Tuning a minibinder against a Pseudonocardia polyketide cyclase family protein

The target, a Pseudonocardia protein of the polyketide cyclase / dehydrase and lipid transport family: MTARAAGTPAYMGDDFEDRILLTIGPDAAFTYLSDVQNLPGHFAALRDARLVASDRVEVTADVGGTRVEGEAWLHLDNAARRMTWGAPGPGDYRGELTVHDAGPGSEVVVRLHTEQAGGVDVQQGLRDSLQLIGERLGQA

The starting binder, 90 residues long: SRPKKFLEYLKNIDIDEEDDDRSYVFPLIQALSGVISYLKKKGLGEDEEMLEIIEEFLKKMGELLKKNPKKAEELYNAFKDFIEEYKKEQ

The target's site combines a largely nonpolar stretch of strands (Val59, Ala61, Val63, Val68, Ala72, Trp85), loops bearing Ala45, Pro90, Tyr93 and Gln116, and a helix presenting Val120, Asp121, Gln124 and Asp128. The binder meets it mainly through helix 2, with support from helices 3 and 4. All structures and binding effects here come from computation, not experiment.

Each step alters the baseline, the best design so far. Substituted residues always belong to the binder, and the residues they contact to the target.

The first step is Phe26→Tyr/Tyr38→Arg/Leu65→Arg. Phe26 rests on target Val59, Ala72 and Ala87, Tyr38 on Val120, and Leu65 on Val63 and Val68. With these substitutions in place, the binder is predicted to bind far worse, and no reliable pose emerges. All three bring extra polarity or charge to nonpolar partners, which is probably costly, though their shares cannot be separated.

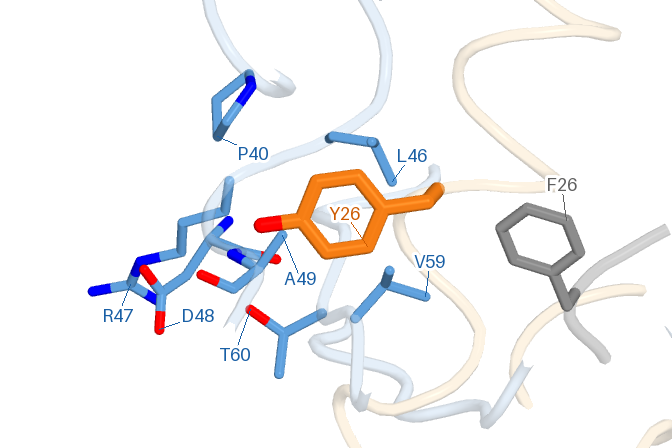
Phe26→Tyr, laid onto the earlier pose near target Leu46 and Val59, with the old side chain gray, the new one orange and target residues blue. These views use one predicted model apiece and draw its polar contacts as dashes; the description keeps to bonds found in a majority of the models.

Next comes Ala31→Leu/Glu63→Gln. Ala31 has no consistent partner, and Glu63 only grazes target Thr66. Against the baseline, the pair raises predicted affinity greatly and is carried forward. Leu31 reaches target Gln116, while Gln63 remains peripheral. Elsewhere, binder Arg22 gains a salt bridge to target Glu58 and binder Val25 and Tyr38 pack more extensively, although binder Gln30 loses its hydrogen bond to target Tyr93. Leucine plausibly fills space that alanine leaves empty, but neither substitution is tested alone.

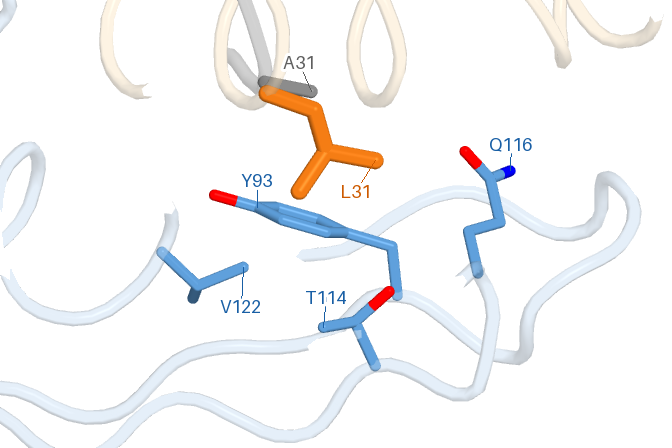
Ala31→Leu with target Tyr93, Thr114, Gln116 and Val122.

In Phe26→Ile/Gln30→Phe, the old Phe26 sits against target Val59, Ala72, Trp85 and Tyr93, and Gln30 against Phe43 and Tyr93. Predicted affinity after the change is sharply reduced, and the model cannot place the binder with confidence. Branched isoleucine may fail to fill the space of a flat ring, while phenylalanine at 30 may crowd its neighbors.

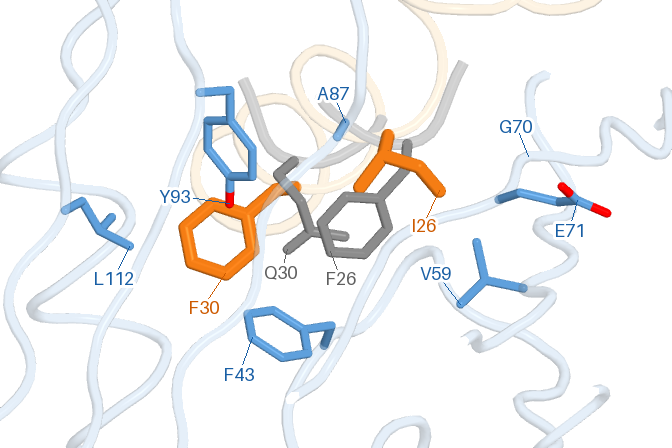
Phe26→Ile/Gln30→Phe with target Phe43, Val59, Ala87 and Tyr93.

Tyr24→Phe/Glu73→Phe replaces a tyrosine lying on target Gly89 and Pro90, and a glutamate that touches Pro90 and hydrogen bonds to Gln116. This variant is expected to bind worse. Phe24 keeps only Pro90, and Phe73 touches Gln116 without a hydrogen bond. The salt bridge from binder Arg22 also goes. The cost may be spread over several small losses.

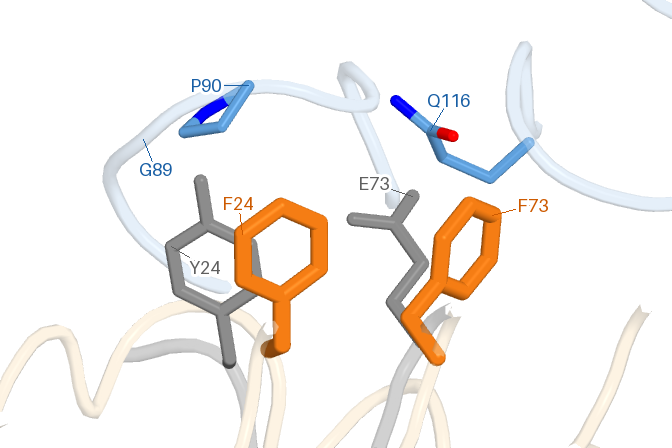
Tyr24→Phe/Glu73→Phe with target Gly89, Pro90 and Gln116.

The following step is Val25→Ile/Ile29→Trp/Leu58→Val. Val25 lies along target Val68, Glu69 and Gly70, Ile29 meets Ala61 and Val68, and Leu58 brushes Val63 and Gly64. Relative to the baseline, computed affinity falls steeply, with no dependable pose. A strand surface rich in small residues lets a helix approach closely, so the bulk of tryptophan is a likely obstacle.

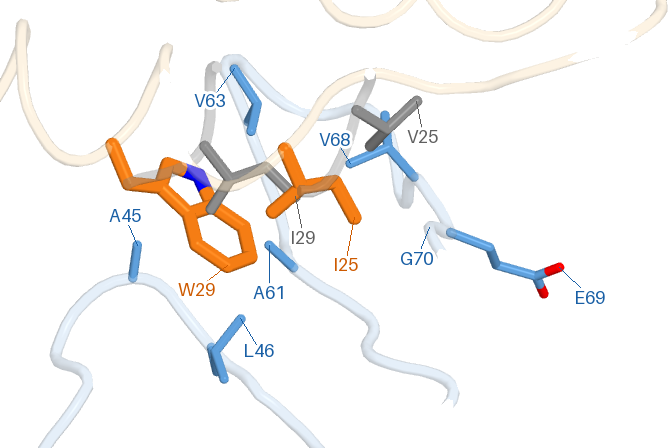
Val25→Ile/Ile29→Trp, laid onto the earlier pose beside target Ala61, Val68 and Gly70.

Val25→Ala/Ile29→Phe/Tyr76→Trp revisits the same two strand contacts and replaces a tyrosine that hydrogen bonds to target Asp121. Modelled affinity is much reduced, and the placement is uncertain. Alanine offers less packing surface and tryptophan lacks the hydroxyl. Both aromatics tried at 29 now accompany a lost pose, hinting that the position suits an aliphatic side chain.

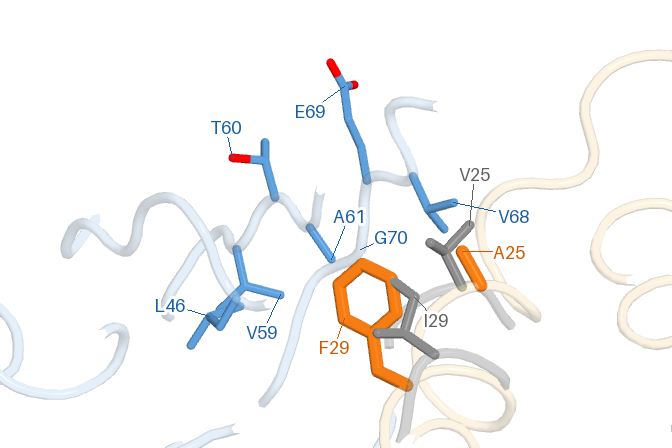
Val25→Ala/Ile29→Phe with target Ala61, Val68 and Gly70.

Next is Tyr38→Gln/Lys66→Asn/Tyr76→Met. Tyr38 covers target Val120, Asp121 and Gln124, Lys66 touches Thr66, and Tyr76 bonds to Asp121. With these in place, the binder is predicted to bind worse. Gln38 keeps Val120 and Gln124, Asn66 moves to Val68, and Met76 finds no lasting partner. Binder Leu31 and Glu73 also stop packing against target Gln116. Removing both tyrosines probably loosens the hold around target Asp121.

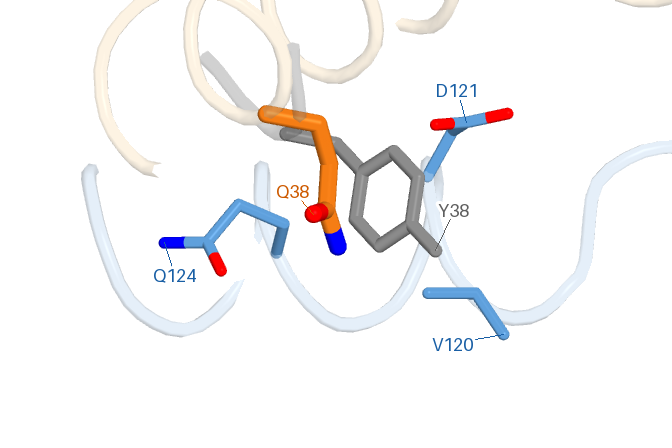
Tyr38→Gln with target Val120, Asp121 and Gln124.

Val25→Pro/Leu31→Lys/Leu58→Ile alters the valine on target Val68 through Gly70, the leucine on Gln116, and the leucine skimming Val63 and Gly64. The set lowers predicted affinity far below the baseline. Pro25 retains only Val68, Lys31 turns to Val122, and Ile58 packs against Val63. Proline removes a backbone hydrogen bond donor and lysine puts a charge beside a nonpolar residue, so either could be responsible.

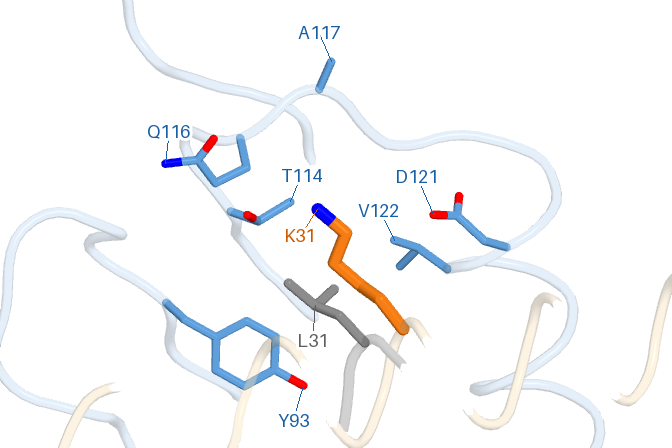
Leu31→Lys with target Tyr93, Gln116, Asp121 and Val122.

In Leu32→Ala/Val35→Leu/Glu46→Leu, the old Leu32 grazes target Val63, Val35 rests on Asp121, and Glu46, in a loop, has no regular partner. Computed affinity afterward is greatly reduced, and no trustworthy pose results. The contacts do not explain so large an effect; trimming Leu32 might disturb the binder's own packing.

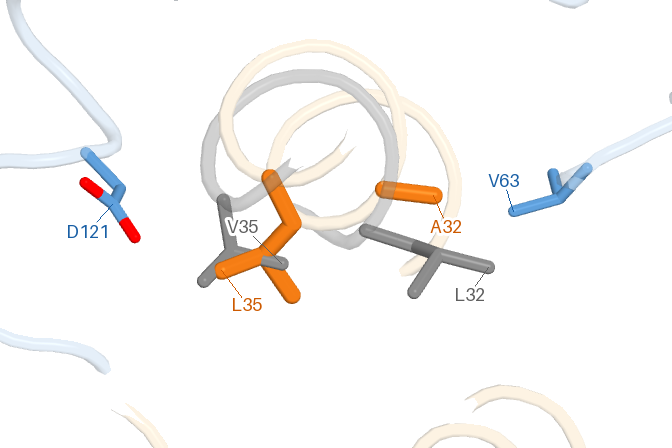
Leu32→Ala/Val35→Leu with target Val63 and Asp121.

Arg22→Leu/Leu31→Glu/Lys41→Pro replaces the residues that pair with target Glu58, pack on Gln116 and lean on Gln124, respectively. The binder is expected to bind far worse. Leu22 and Glu31 make only glancing contacts, and Pro41 makes none consistently. Binder Glu73 loses target Gln116, and binder Lys80 its salt bridge to Asp121. Adding negative charge near an acidic target helix may hurt, as may a proline within helix 2.

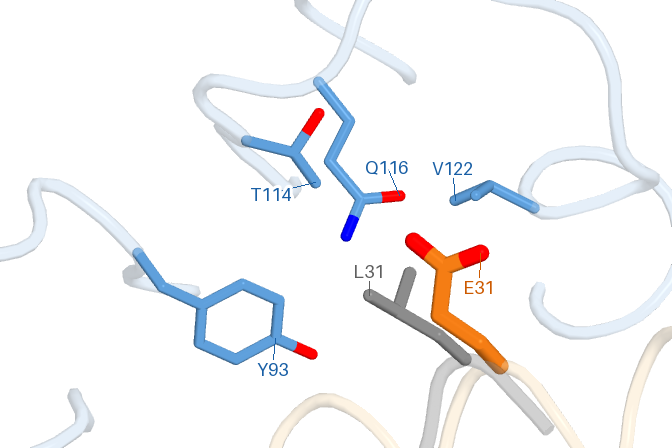
Leu31→Glu with target Tyr93, Thr114, Gln116 and Val122.

Then comes Pro27→Glu/Glu73→Asp/Tyr76→Leu. Pro27 nestles against target Ala87 and Tyr93, Glu73 meets Pro90 and Gln116, and Tyr76 bonds to Asp121. Compared with the baseline, predicted affinity drops heavily. Glu27 and Asp73 only skim the loop around target Pro90, and Leu76 has no stable contact. Proline's compact ring probably suits the tyrosine and alanine better than a flexible acid does.

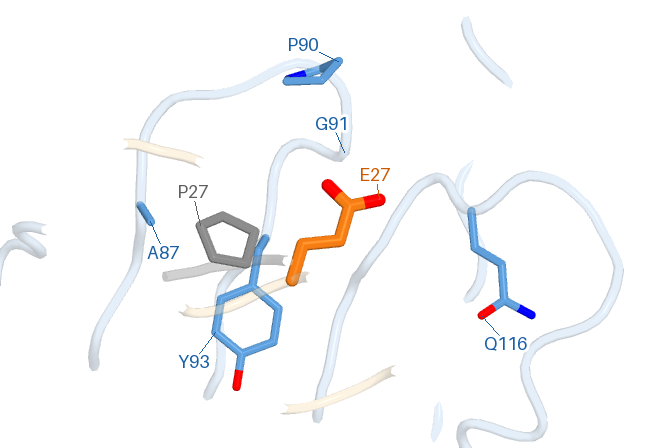
Pro27→Glu with target Ala87, Pro90, Gly91 and Tyr93.

Val25→Lys/Glu73→Lys puts positive charges at the contact with target Val68 through Gly70 and at the contact with Pro90 and Gln116. Modelled affinity is sharply reduced, without a convincing pose. A long, charged side chain may be hard to accommodate where valine lies close against the strand, though the pair does not isolate that effect.

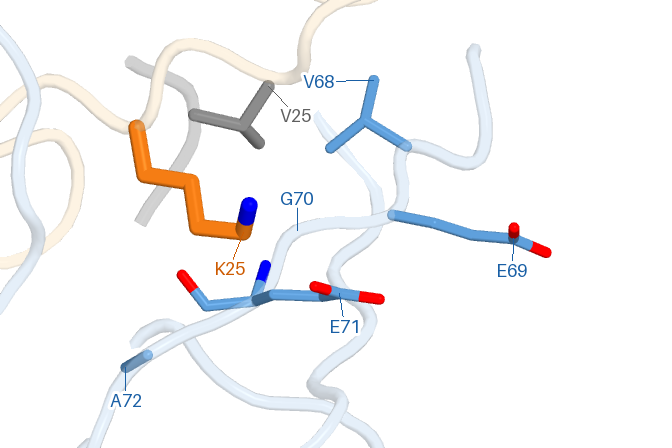
Val25→Lys, laid onto the earlier pose along target Val68, Glu69 and Gly70.

Phe26→Ile/Lys66→Arg/Glu73→Asp changes the ring in the pocket by target Val59 and Trp85, the lysine on Thr66, and the glutamate on Pro90 and Gln116. With this trio, the binder is predicted to bind far worse and cannot be placed reliably. Every variant that replaces Phe26 has lost its pose, which suggests that this ring is an anchor.

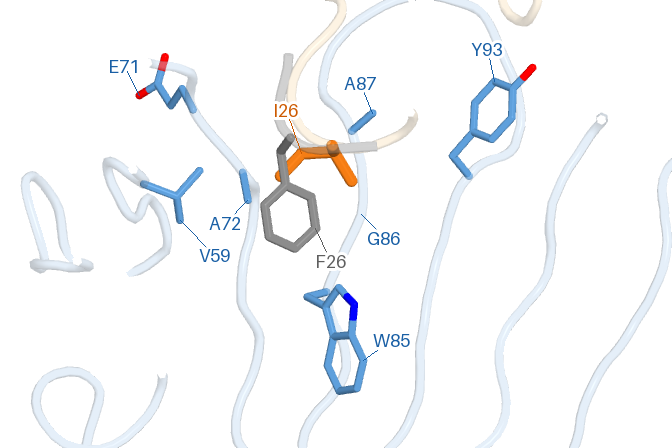
Phe26→Ile with target Val59, Ala72, Trp85 and Tyr93.

Leu31→Trp/Glu73→Ile replaces two residues that both touch target Gln116. The pair takes computed affinity far below the baseline. The binder shifts, Trp31 lands on target Val120, and Ile73 has no persistent contact. Binder Phe26 loses target Trp85, and binder Tyr24 loses Pro90. Tryptophan is probably too large for the space leucine occupies.

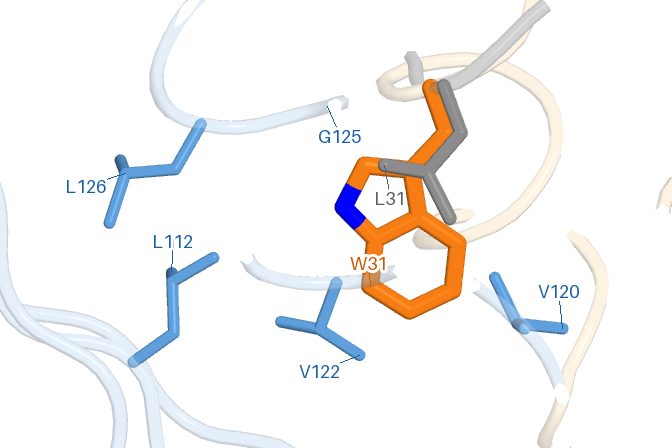
Leu31→Trp near target Val120, Val122 and Leu126, with the old binder laid onto the new pose.

In Gln30→Phe/Ser37→His, the old Gln30 lies against target Phe43 and Tyr93, and Ser37 hydrogen bonds to Asp128. Predicted affinity is greatly reduced. The pose moves: Phe30 contacts Phe43, Leu112 and Ser129 but leaves Tyr93, while His37 merely grazes Asp128. Binder Leu31 loses target Gln116 too. The larger side chains seem to displace helix 2, showing that new nonpolar contacts can cost existing ones.

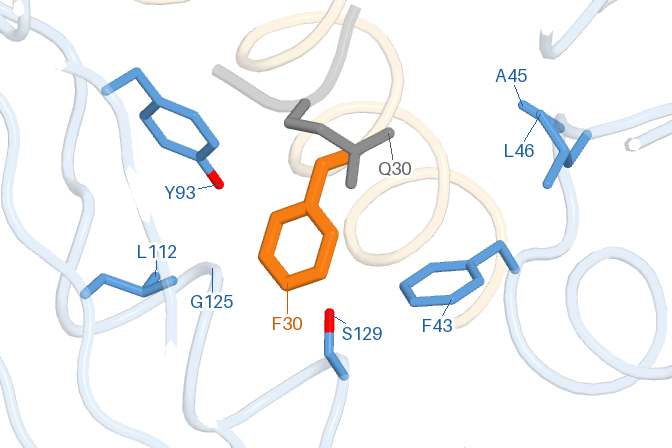
Gln30→Phe with target Phe43, Tyr93, Leu112 and Ser129.

Ser23→Thr/Lys80→Arg makes two conservative changes. Ser23 touches target Pro88, while Lys80 forms a salt bridge with Asp121 and a hydrogen bond to the Ala117 backbone. The variant is expected to bind far worse. Thr23 keeps Pro88, but Arg80 only packs against Asp121, losing both polar bonds, and binder Leu31 slips from target Gln116 to Ala117. Lysine's reach and compact tip may matter as well as its charge.

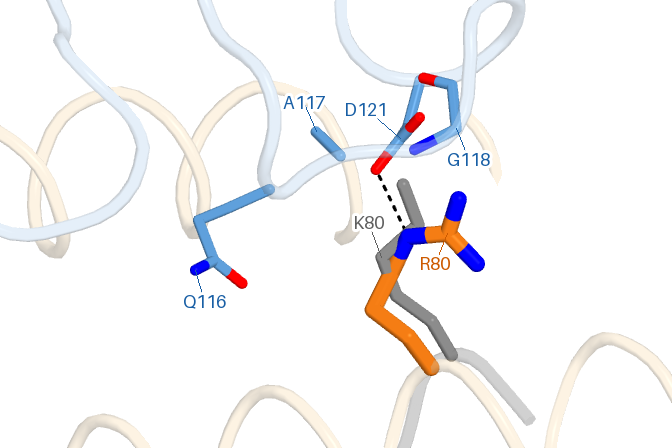
Lys80→Arg with target Gln116, Ala117 and Asp121.

Another step is Val35→Leu/Asp47→Asn/Glu73→Lys. Val35 rests on target Asp121, Asp47 has no regular partner, and Glu73 engages Pro90 and Gln116. Against the baseline, the set raises predicted affinity and is carried forward. Leu35 keeps Asp121, Asn47 stays unengaged, and Lys73 just brushes Glu115. Binder Ser33 gains packing on target Ala45, while binder Arg22 loses its salt bridge and Val25 some strand contact.

These contacts do not readily explain the gain. Removing two acids and adding a base may suit an acidic site. Since Val35→Leu and Glu73→Lys each appeared earlier in far poorer variants, their companions there are the likelier culprits.

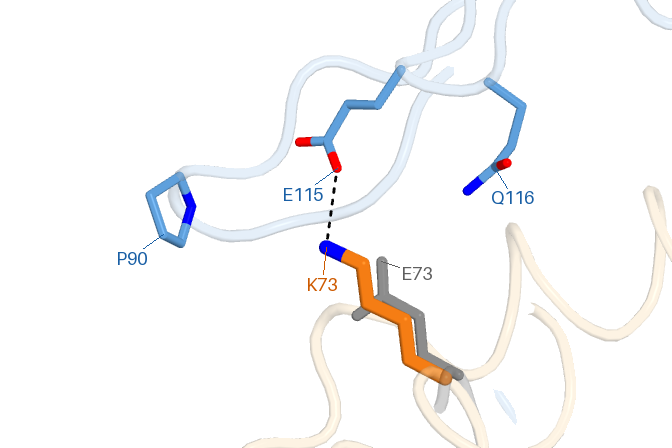
Glu73→Lys with target Pro90, Glu115 and Gln116.

Ser37→Asp/Leu58→Phe replaces the serine bonded to target Asp128 and the leucine skimming Val63 and Gly64. Predicted affinity after the change is sharply reduced. Phe58 stays marginal, while Asp37 sits close to the like charge of Asp128. That repulsion probably outweighs new hydrogen bonds from binder Gln30 to target Trp85 and Tyr93.

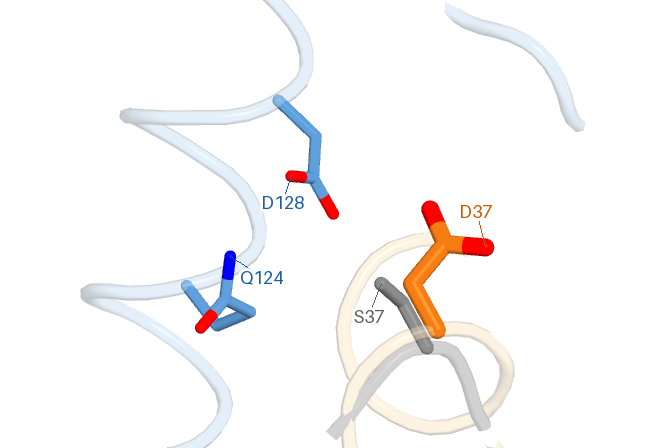
Ser37→Asp with target Gln124 and Asp128.

The best design overall carries Ala31→Leu/Val35→Leu/Asp47→Asn/Glu63→Gln/Glu73→Lys. It has a confidently modelled interface and is predicted to bind far better than the start.

Its sequence: SRPKKFLEYLKNIDIDEEDDDRSYVFPLIQLLSGLISYLKKKGLGENEEMLEIIEEFLKKMGQLLKKNPKKAKELYNAFKDFIEEYKKEQ

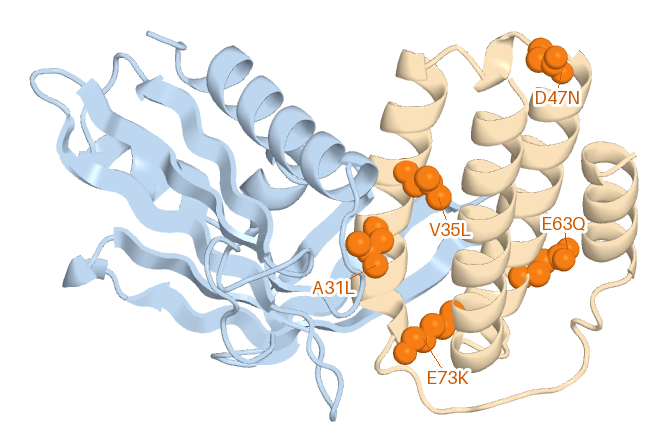
The final complex, with the target pale blue, the binder pale orange and side chains that differ from the start shown as orange spheres.

For this target, the predictions favor a closely fitted helix 2, though every substitution was tested in combination. Binder Phe26 fills the pocket of target Val59, Ala72, Trp85 and Tyr93, with binder Pro27 and Gln30 also on Tyr93. The strands suit modest aliphatic side chains at binder positions 25, 29 and 65. Binder position 31 does best with leucine, a medium nonpolar residue reaching target Tyr93 and Gln116.

Along the target's acidic helix, the predictions favor binder Leu35 and Tyr38 for packing, a small neutral donor at 37 for target Asp128, and lysine at 80 for target Asp121. Binder Tyr76 and Asn77 engage target Gln116, and an acid at binder position 73 is dispensable. The changes to avoid are replacing Phe26, bulky rings at 29, 30 or 31, charges at the closely packed positions 25, 27 and 31, and an acid facing target Asp128.